Student: The target is the PEP-CTERM sorting domain-containing protein from Pseudoduganella buxea.

Target sequence: MLKQLIVVGALGACTLAHAEVKDLQVVFKGFINERTNTFDPNGRLQAFFSVDDLNNDGSYSLDEVVYFQAGSIYGTGCGDDYPVFTCLSSFSYTPGSAPIFQAEYAVHDEMFYRSESWNTGVSYSNSFSSMWGNSYYYGYRWTAETQTYVLSATAAVPEPEQYAMLGLGLAGLLAFSRRKRG

Starting binder: QTIEVEIFPVPDGKTVTLYINEDDSITAEDDSVTIVDDDSDYPLLFDYDDETNTVDVFDKDEAIEQIKKMAQ

Predicted complex (target, then binder):
């Protein structure tokens, strides 16, 4: 009987405070289309980023981004691996505000040049040219009507008493410890 | 496992909360929110229109897979 109390006490001590990386998506909606110079309410851009919330200043800077993806840009630093260049050169995010970042992607070899450029709050562009004269350009410009949404996801946490009972049953076993050490 | 998805209009606006349930159904916390399953390969996971209070889910299976990754 006393051994059962020891087992319950040991299992009930599983609550932990964890630093969490937050995985987020931002969507920007509604832009001036630079090819037509008209507002497109359905023009959309998205980016994915993860931030480490261990910092104490209430905002996230470039050094605190642990994952980033926007269009063709992948990664949190700058890399030049011919014929590809990719760079996240600035980043700032304060919860409750729009993320602000500058990022660039380019592929440049003897046959063609493609680039994608992000300057959030200002402009986005995606361009291509080839040695044969083929080219395209797509651009969006931010306006006062550009909407921003930030999306987050978390696993739902059971109620506190259920959470304590879940910690008790984490081993998936009837955890009666027969070992008495304290 | 149920996953809670929050969509925050920025700088202000009403947060929209969705749930991805264990059977992979998607429901809204607020019953006035309409959810439309638009099975396409559009790049957004979710699109919210605050004038119609509607969430469009593009490529439901891909959206759920991505949300599960974000919730880990």
């Amino acid at each position: 009987m006393l051994k059962q109390l020891i087992v319950v006490g040991a299992l009930g001590a599983c609550t932990l405070a964890h630093a969490e990386v937050k995985d987020l998506q931002v969507v920007f909606k509604g832009f001036i289309n630079e090819r037509t110079n008209t507002f497109d309410p359905n023009g959309r851009l998205q980016a994915f980023f993860s931030v480490d919330d261990l910092n104490n200043d209430g905002s996230y800077s470039l050094d605190e981004v642990v994952y980033f993806q926007a269009g063709s840009i992948y990664g949190t630093g700058c890399g030049d691996d011919y014929p590809v260049f990719t760079c996240l050169s600035s980043f700032s995010y304060t919860p409750g505000s729009a993320p602000i970042f500058q990022a660039e992607y380019a592929v440049h070899d003897e046959m063609f040049y493609r680039s994608e450029s992000w300057n959030t709050g200002v402009s986005y562009s995606n361009s291509f040219s080839s040695m044969w004269g083929n080219s395209y350009y797509y651009g969006y410009r931010w306006t006062a009507e550009t909407q921003t949404y930030v999306l987050s996801a978390t696993a739902a946490v059971p109620e506190p008493e259920q959470y304590a009972m879940l910690g008790l049953g984490l081993a998936g076993l009837l955890a009666f410890s027969r070992r008495k050490r304290g | 496992q149920t996953i809670e998805v929050e969509i925050f209009p920025v700088p202000d606006g009403k947060t929209v909360t969705l749930y991805i349930n264990e059977d992979d159904s998607i429901t809204a916390e607020d019953d006035s929110v309409t959810i439309v399953d638009d099975d396409s390969d559009y790049p957004l996971l979710f699109d919210y229109d605050d004038e119609t209070n509607t969430v469009d889910v593009f490529d439901k299976d891909e959206a759920i897979e991505q949300i599960k990754k974000m919730a880990q």

All structures and binding effects here are predicted, not measured.

How does Glu6Val + Met70Leu fare against the starting template?

Tutor: The binder's Glu6 pairs backbones with target Ser152, and its helical Met70 rests against target Asp23, Leu24 and Leu151. Predicted affinity decreases. Val6 keeps the pairing while Leu70 retains only Asp23, so lost packing may be responsible.

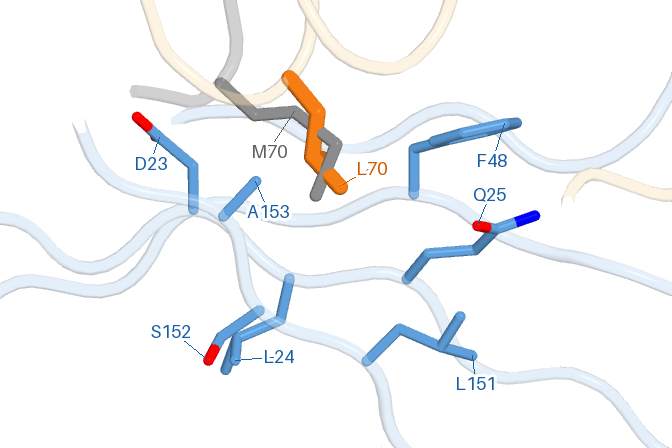
Met70Leu near target Asp23, Leu24 and Leu151, with the old side chain gray, the new orange and target residues blue. Here and below, any dashes link polar atoms that lie close in one sampled model; the text goes by what most predictions agree on, which may be fewer bonds.

Student: What about Met70His, at that same patch?

Tutor: The modelled interaction gets much weaker. The binder shifts, His70 leaves the patch, and binder Ala71 loses target Ala153. Histidine may be too polar here.

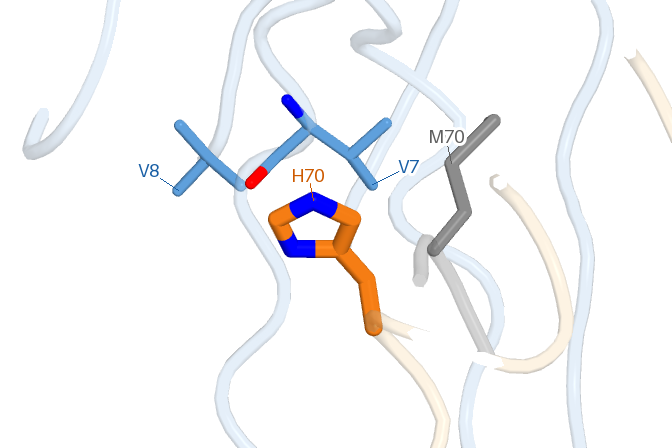
Met70His with target Val7 and Val8, the old binder overlaid on the new pose.

Student: And Met70Ile?

Tutor: It comes out far behind in the prediction. Ile70 touches target Asp23, Phe48 and Ala153 but neither leucine, suggesting that hydrophobicity alone is insufficient.

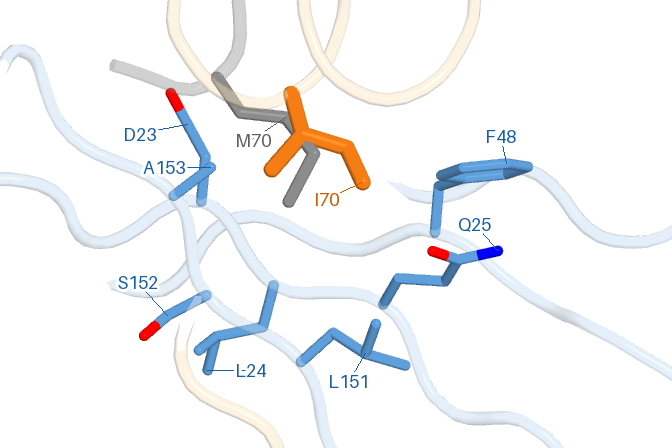
Met70Ile near target Asp23, Phe48, Leu151 and Ala153.

Student: What does Pro9Ser + Val10Gly do?

Tutor: Pro9 touches target Tyr149, while Val10 nestles against target Ser97, Ala98, Thr148 and Val150. The modelled interface deteriorates. Ser9 keeps its contact, but Gly10 retains only a backbone bond to Thr148, and the binder moves. Lost packing and added flexibility could both contribute.

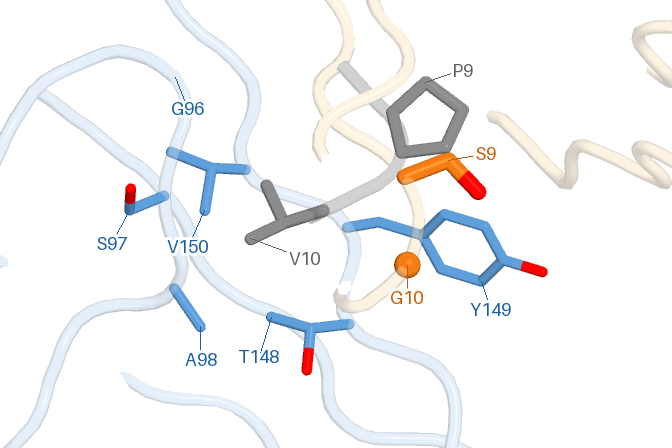
Pro9Ser + Val10Gly near target Ser97, Ala98, Thr148 and Tyr149.

Student: How about Gln1Arg + Glu4Pro?

Tutor: Gln1 touches target Ala155, and Glu4, in the binder's first strand, pairs backbones with target Thr154. Predicted affinity decreases sharply. Both contacts disappear, as does binder Thr2's backbone bond to target Ala156. Proline lacks an amide hydrogen and plausibly disrupts the pairing, though its effect isn't isolated.

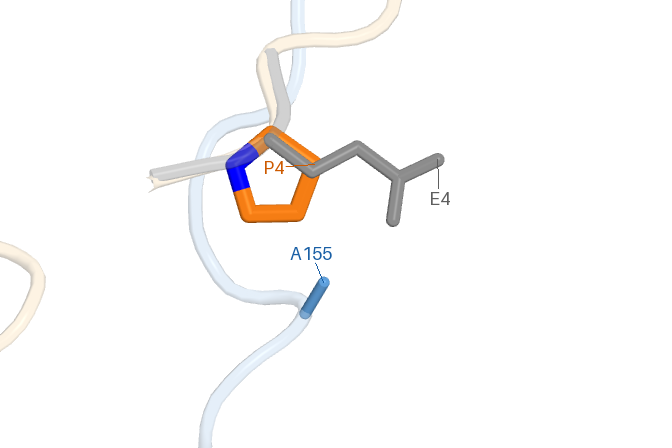
Glu4Pro with target Ala155, the old binder overlaid on the new pose.

Student: Back at the helix contact with target Leu24 and Leu151, what about Met70Tyr?

Tutor: This mutant falls far behind in the prediction. It has no reliable placement on the target, so contacts can't explain why.

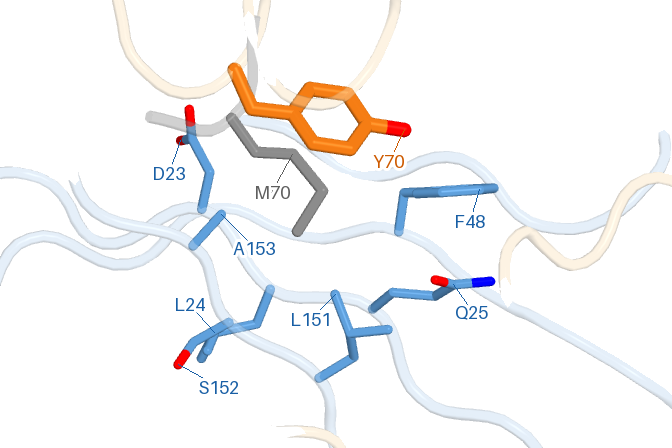
Met70Tyr overlaid on the template's pose, near target Asp23, Leu24 and Leu151.

Student: And Met70Trp?

Tutor: Predicted affinity is about unchanged, and the template keeps methionine. Trp70 reaches target Asp23, Gln25, Phe48, Leu151 and Ala153. Unlike the other replacements, it preserves the Leu151 contact, which may be why it is tolerated.

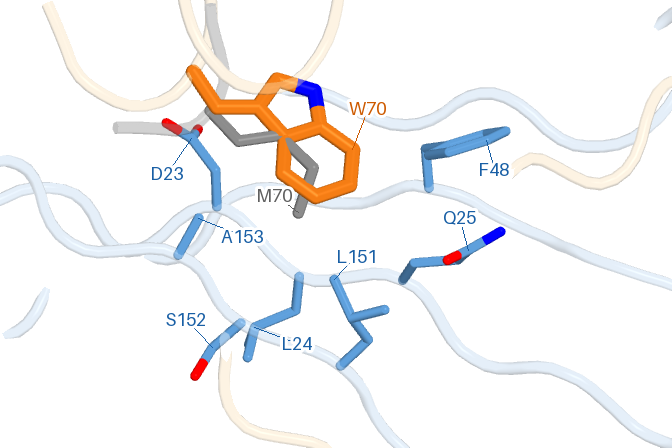
Met70Trp near target Asp23, Gln25, Phe48 and Leu151.

Student: What happens with Asp47Leu?

Tutor: Asp47, on another binder strand, forms salt bridges with target Lys29 and Arg44. The modelled interaction gets weaker. Leu47 still touches Lys29, but losing both charge pairs is the likely cost.

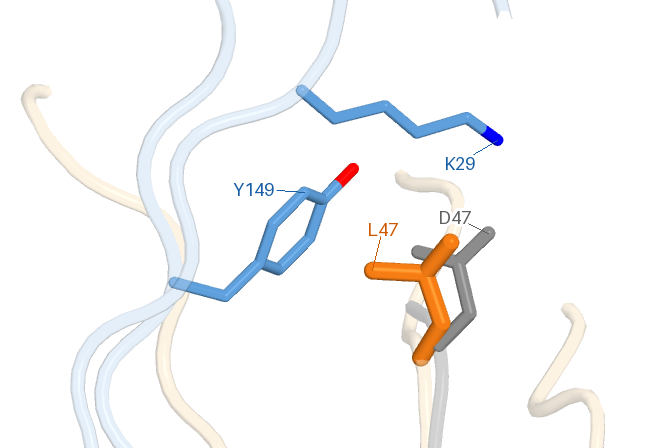
Asp47Leu with target Lys29 and Tyr149, the old binder overlaid on the new pose.

Student: And Val10Leu + Asp47Lys?

Tutor: These replace that same aspartate and the valine beside target Ser97 and Ala98. Predicted affinity decreases greatly, and no dependable binding arrangement emerges. Lysine may repel the target's positive pair, or leucine may crowd its loop.

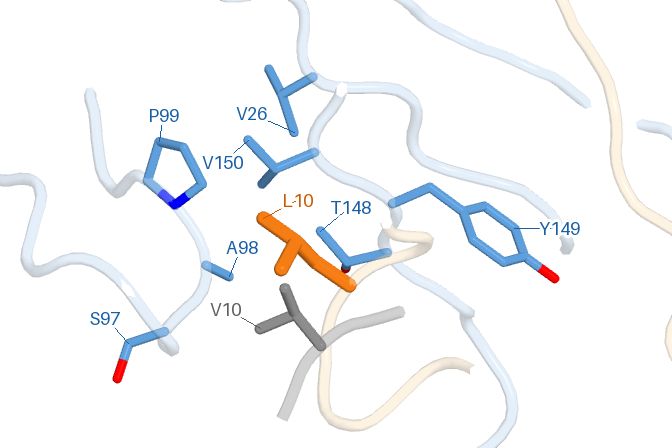
Val10Leu overlaid on the template's pose, near target Ser97, Ala98 and Thr148.

Student: What about Phe8Glu?

Tutor: Phe8, in the first strand, lies against target Val150 and bonds to its backbone. The mutant comes out far ahead in the prediction and becomes the template. Glu8 keeps only the backbone bond, so the contacts don't explain the gain. Perhaps this position is exposed enough to favor a charged side chain.

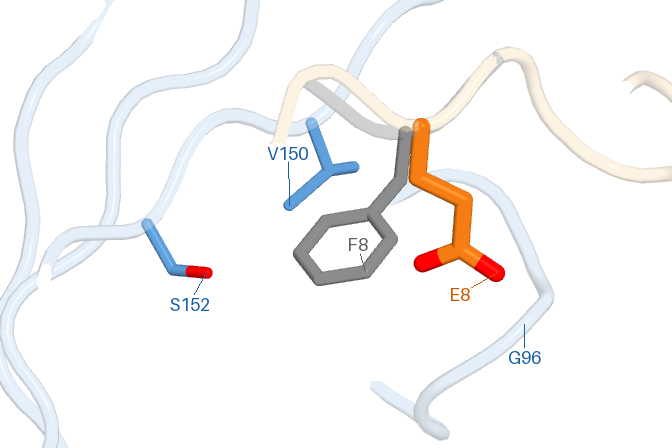
Phe8Glu near target Gly96, Val150 and Ser152.

Student: How does Glu6Thr compare with that template?

Tutor: Glu6 meets target Ser152 through its backbone. The modelled interaction stays about the same, so the edit isn't kept. Thr6 makes the same bond, which probably depends little on this swap.

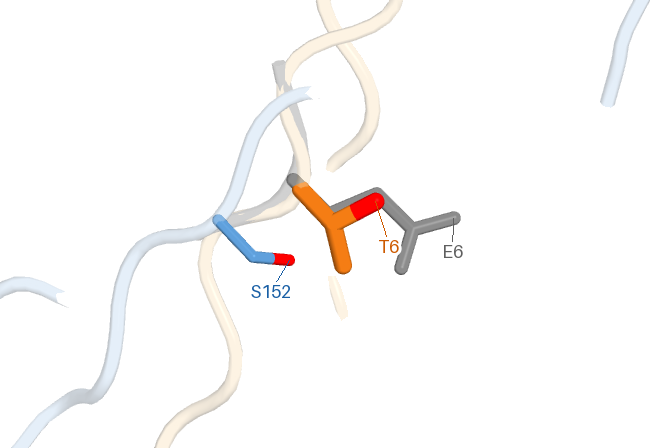
Glu6Thr beside target Ser152.

Student: And Thr2Ile + Phe46Met?

Tutor: Thr2 pairs backbones with target Ala156, and Phe46 leans on target Leu151. The modelled interface improves, and both edits join the template. Ile2 adds packing against Ala156, while Met46 keeps Leu151 and gains a hydrogen bond from its backbone to target Tyr149. Either edit could be responsible.

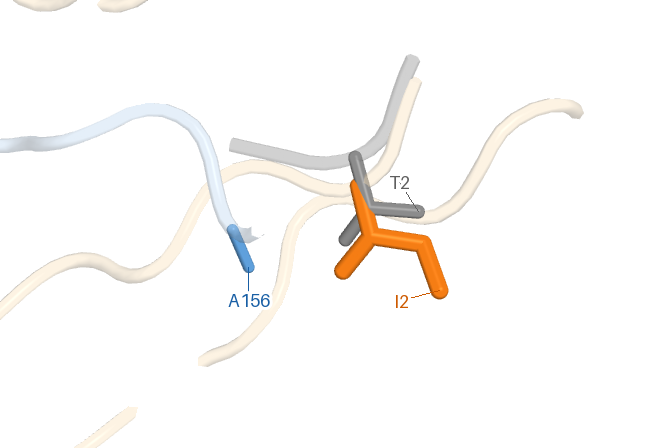
Thr2Ile beside target Ala156.

Student: What does Pro11Asp + Leu44Glu do?

Tutor: Both sit in binder loops. In this template, Pro11 only grazes target Gly96, and Leu44 brushes target Gln25 and Gln46. Predicted affinity decreases, so neither edit stays. Glu44 gains a salt bridge with target Arg44, but Asp11 gains nothing, and binder Val10 loses Gly96. Removing proline may loosen that loop.

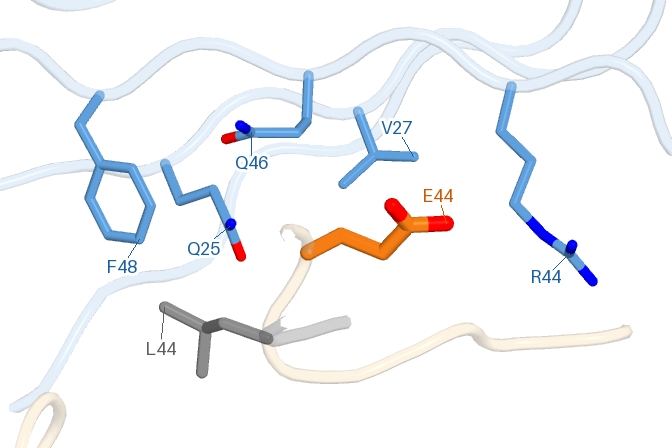
Leu44Glu near target Val27, Arg44 and Gln46.

Student: What about Glu6Thr + Leu44Glu?

Tutor: Again, Glu6 pairs with target Ser152 and Leu44 makes only glancing contact. Predicted affinity increases, making this the template. Thr6 keeps the pairing, while Glu44 lies against target Val27 and Gln46 and forms the Arg44 salt bridge. The backbones of binder Pro43 and Leu45 also bond to target Gln25. Since Glu6Thr alone is neutral, Glu44 probably supplies the gain, which points to Pro11Asp as the previous mutant's liability.

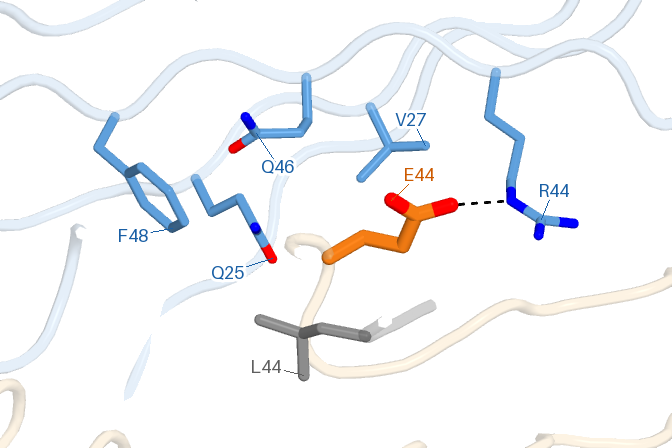
Leu44Glu near target Gln25, Val27, Arg44 and Gln46.

Student: And Thr6His + Glu44Lys?

Tutor: Thr6 holds the backbone bond to target Ser152, and Glu44 the bridge to target Arg44. The modelled interface deteriorates badly. His6 keeps its bond, but Lys44 finds no lasting partner, and the loop's bonds to target Gln25 vanish. Repulsion from Arg44 is the likely cause.

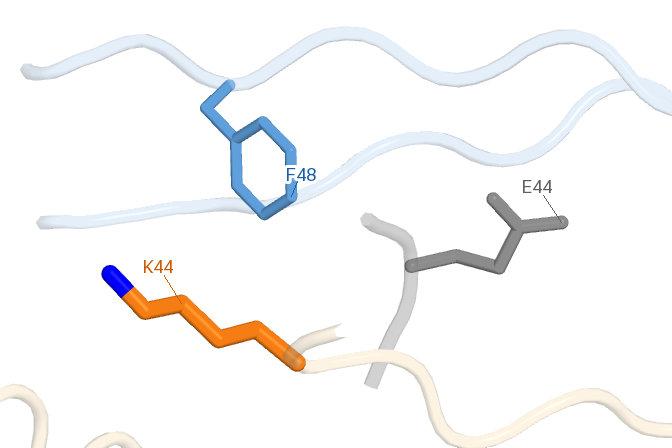
Glu44Lys with target Phe48, the old binder overlaid on the new pose.

Student: Which design is best overall?

Tutor: The one carrying Thr2Ile + Glu6Thr + Phe8Glu + Leu44Glu + Phe46Met, which comes out far ahead of the start, with a confidently predicted interface.

Final binder: QIIEVTIEPVPDGKTVTLYINEDDSITAEDDSVTIVDDDSDYPELMDYDDETNTVDVFDKDEAIEQIKKMAQ

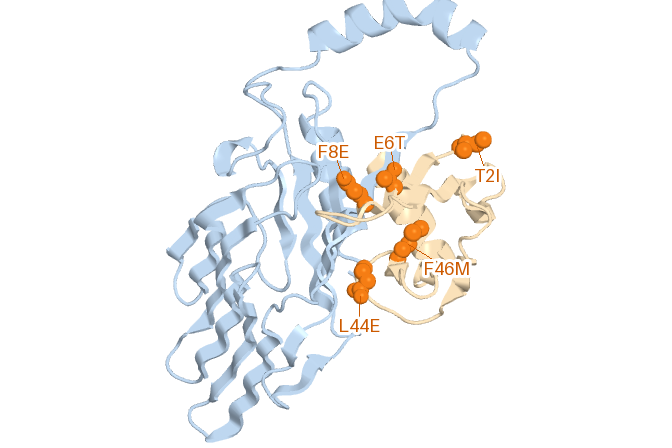
The final complex, with the target pale blue, the binder pale orange and changed side chains as orange spheres.

Student: So what does this target want from a binder?

Tutor: The predictions favor a binder whose positions 2, 4, 6, 8 and 10 pair backbones with the target from Ala156 back to Thr148. Along that stretch, they prefer glutamate to phenylalanine at 8, accept glutamate or threonine at 6, and retain valine at 10.

They also favor acidic side chains at binder positions 44 and 47, facing the target's positive patch of Lys29 and Arg44. Nonpolar Ile7 and Met46 cover target Leu151, Ile2 rests on target Ala156, and position 70 suits methionine or tryptophan.

They disfavor histidine, isoleucine or tyrosine at 70 and leucine at 47. Judging only from paired edits, it also seems best to avoid lysine at 44 or 47, proline at 4, glycine at 10, aspartate at 11 and leucine at 70.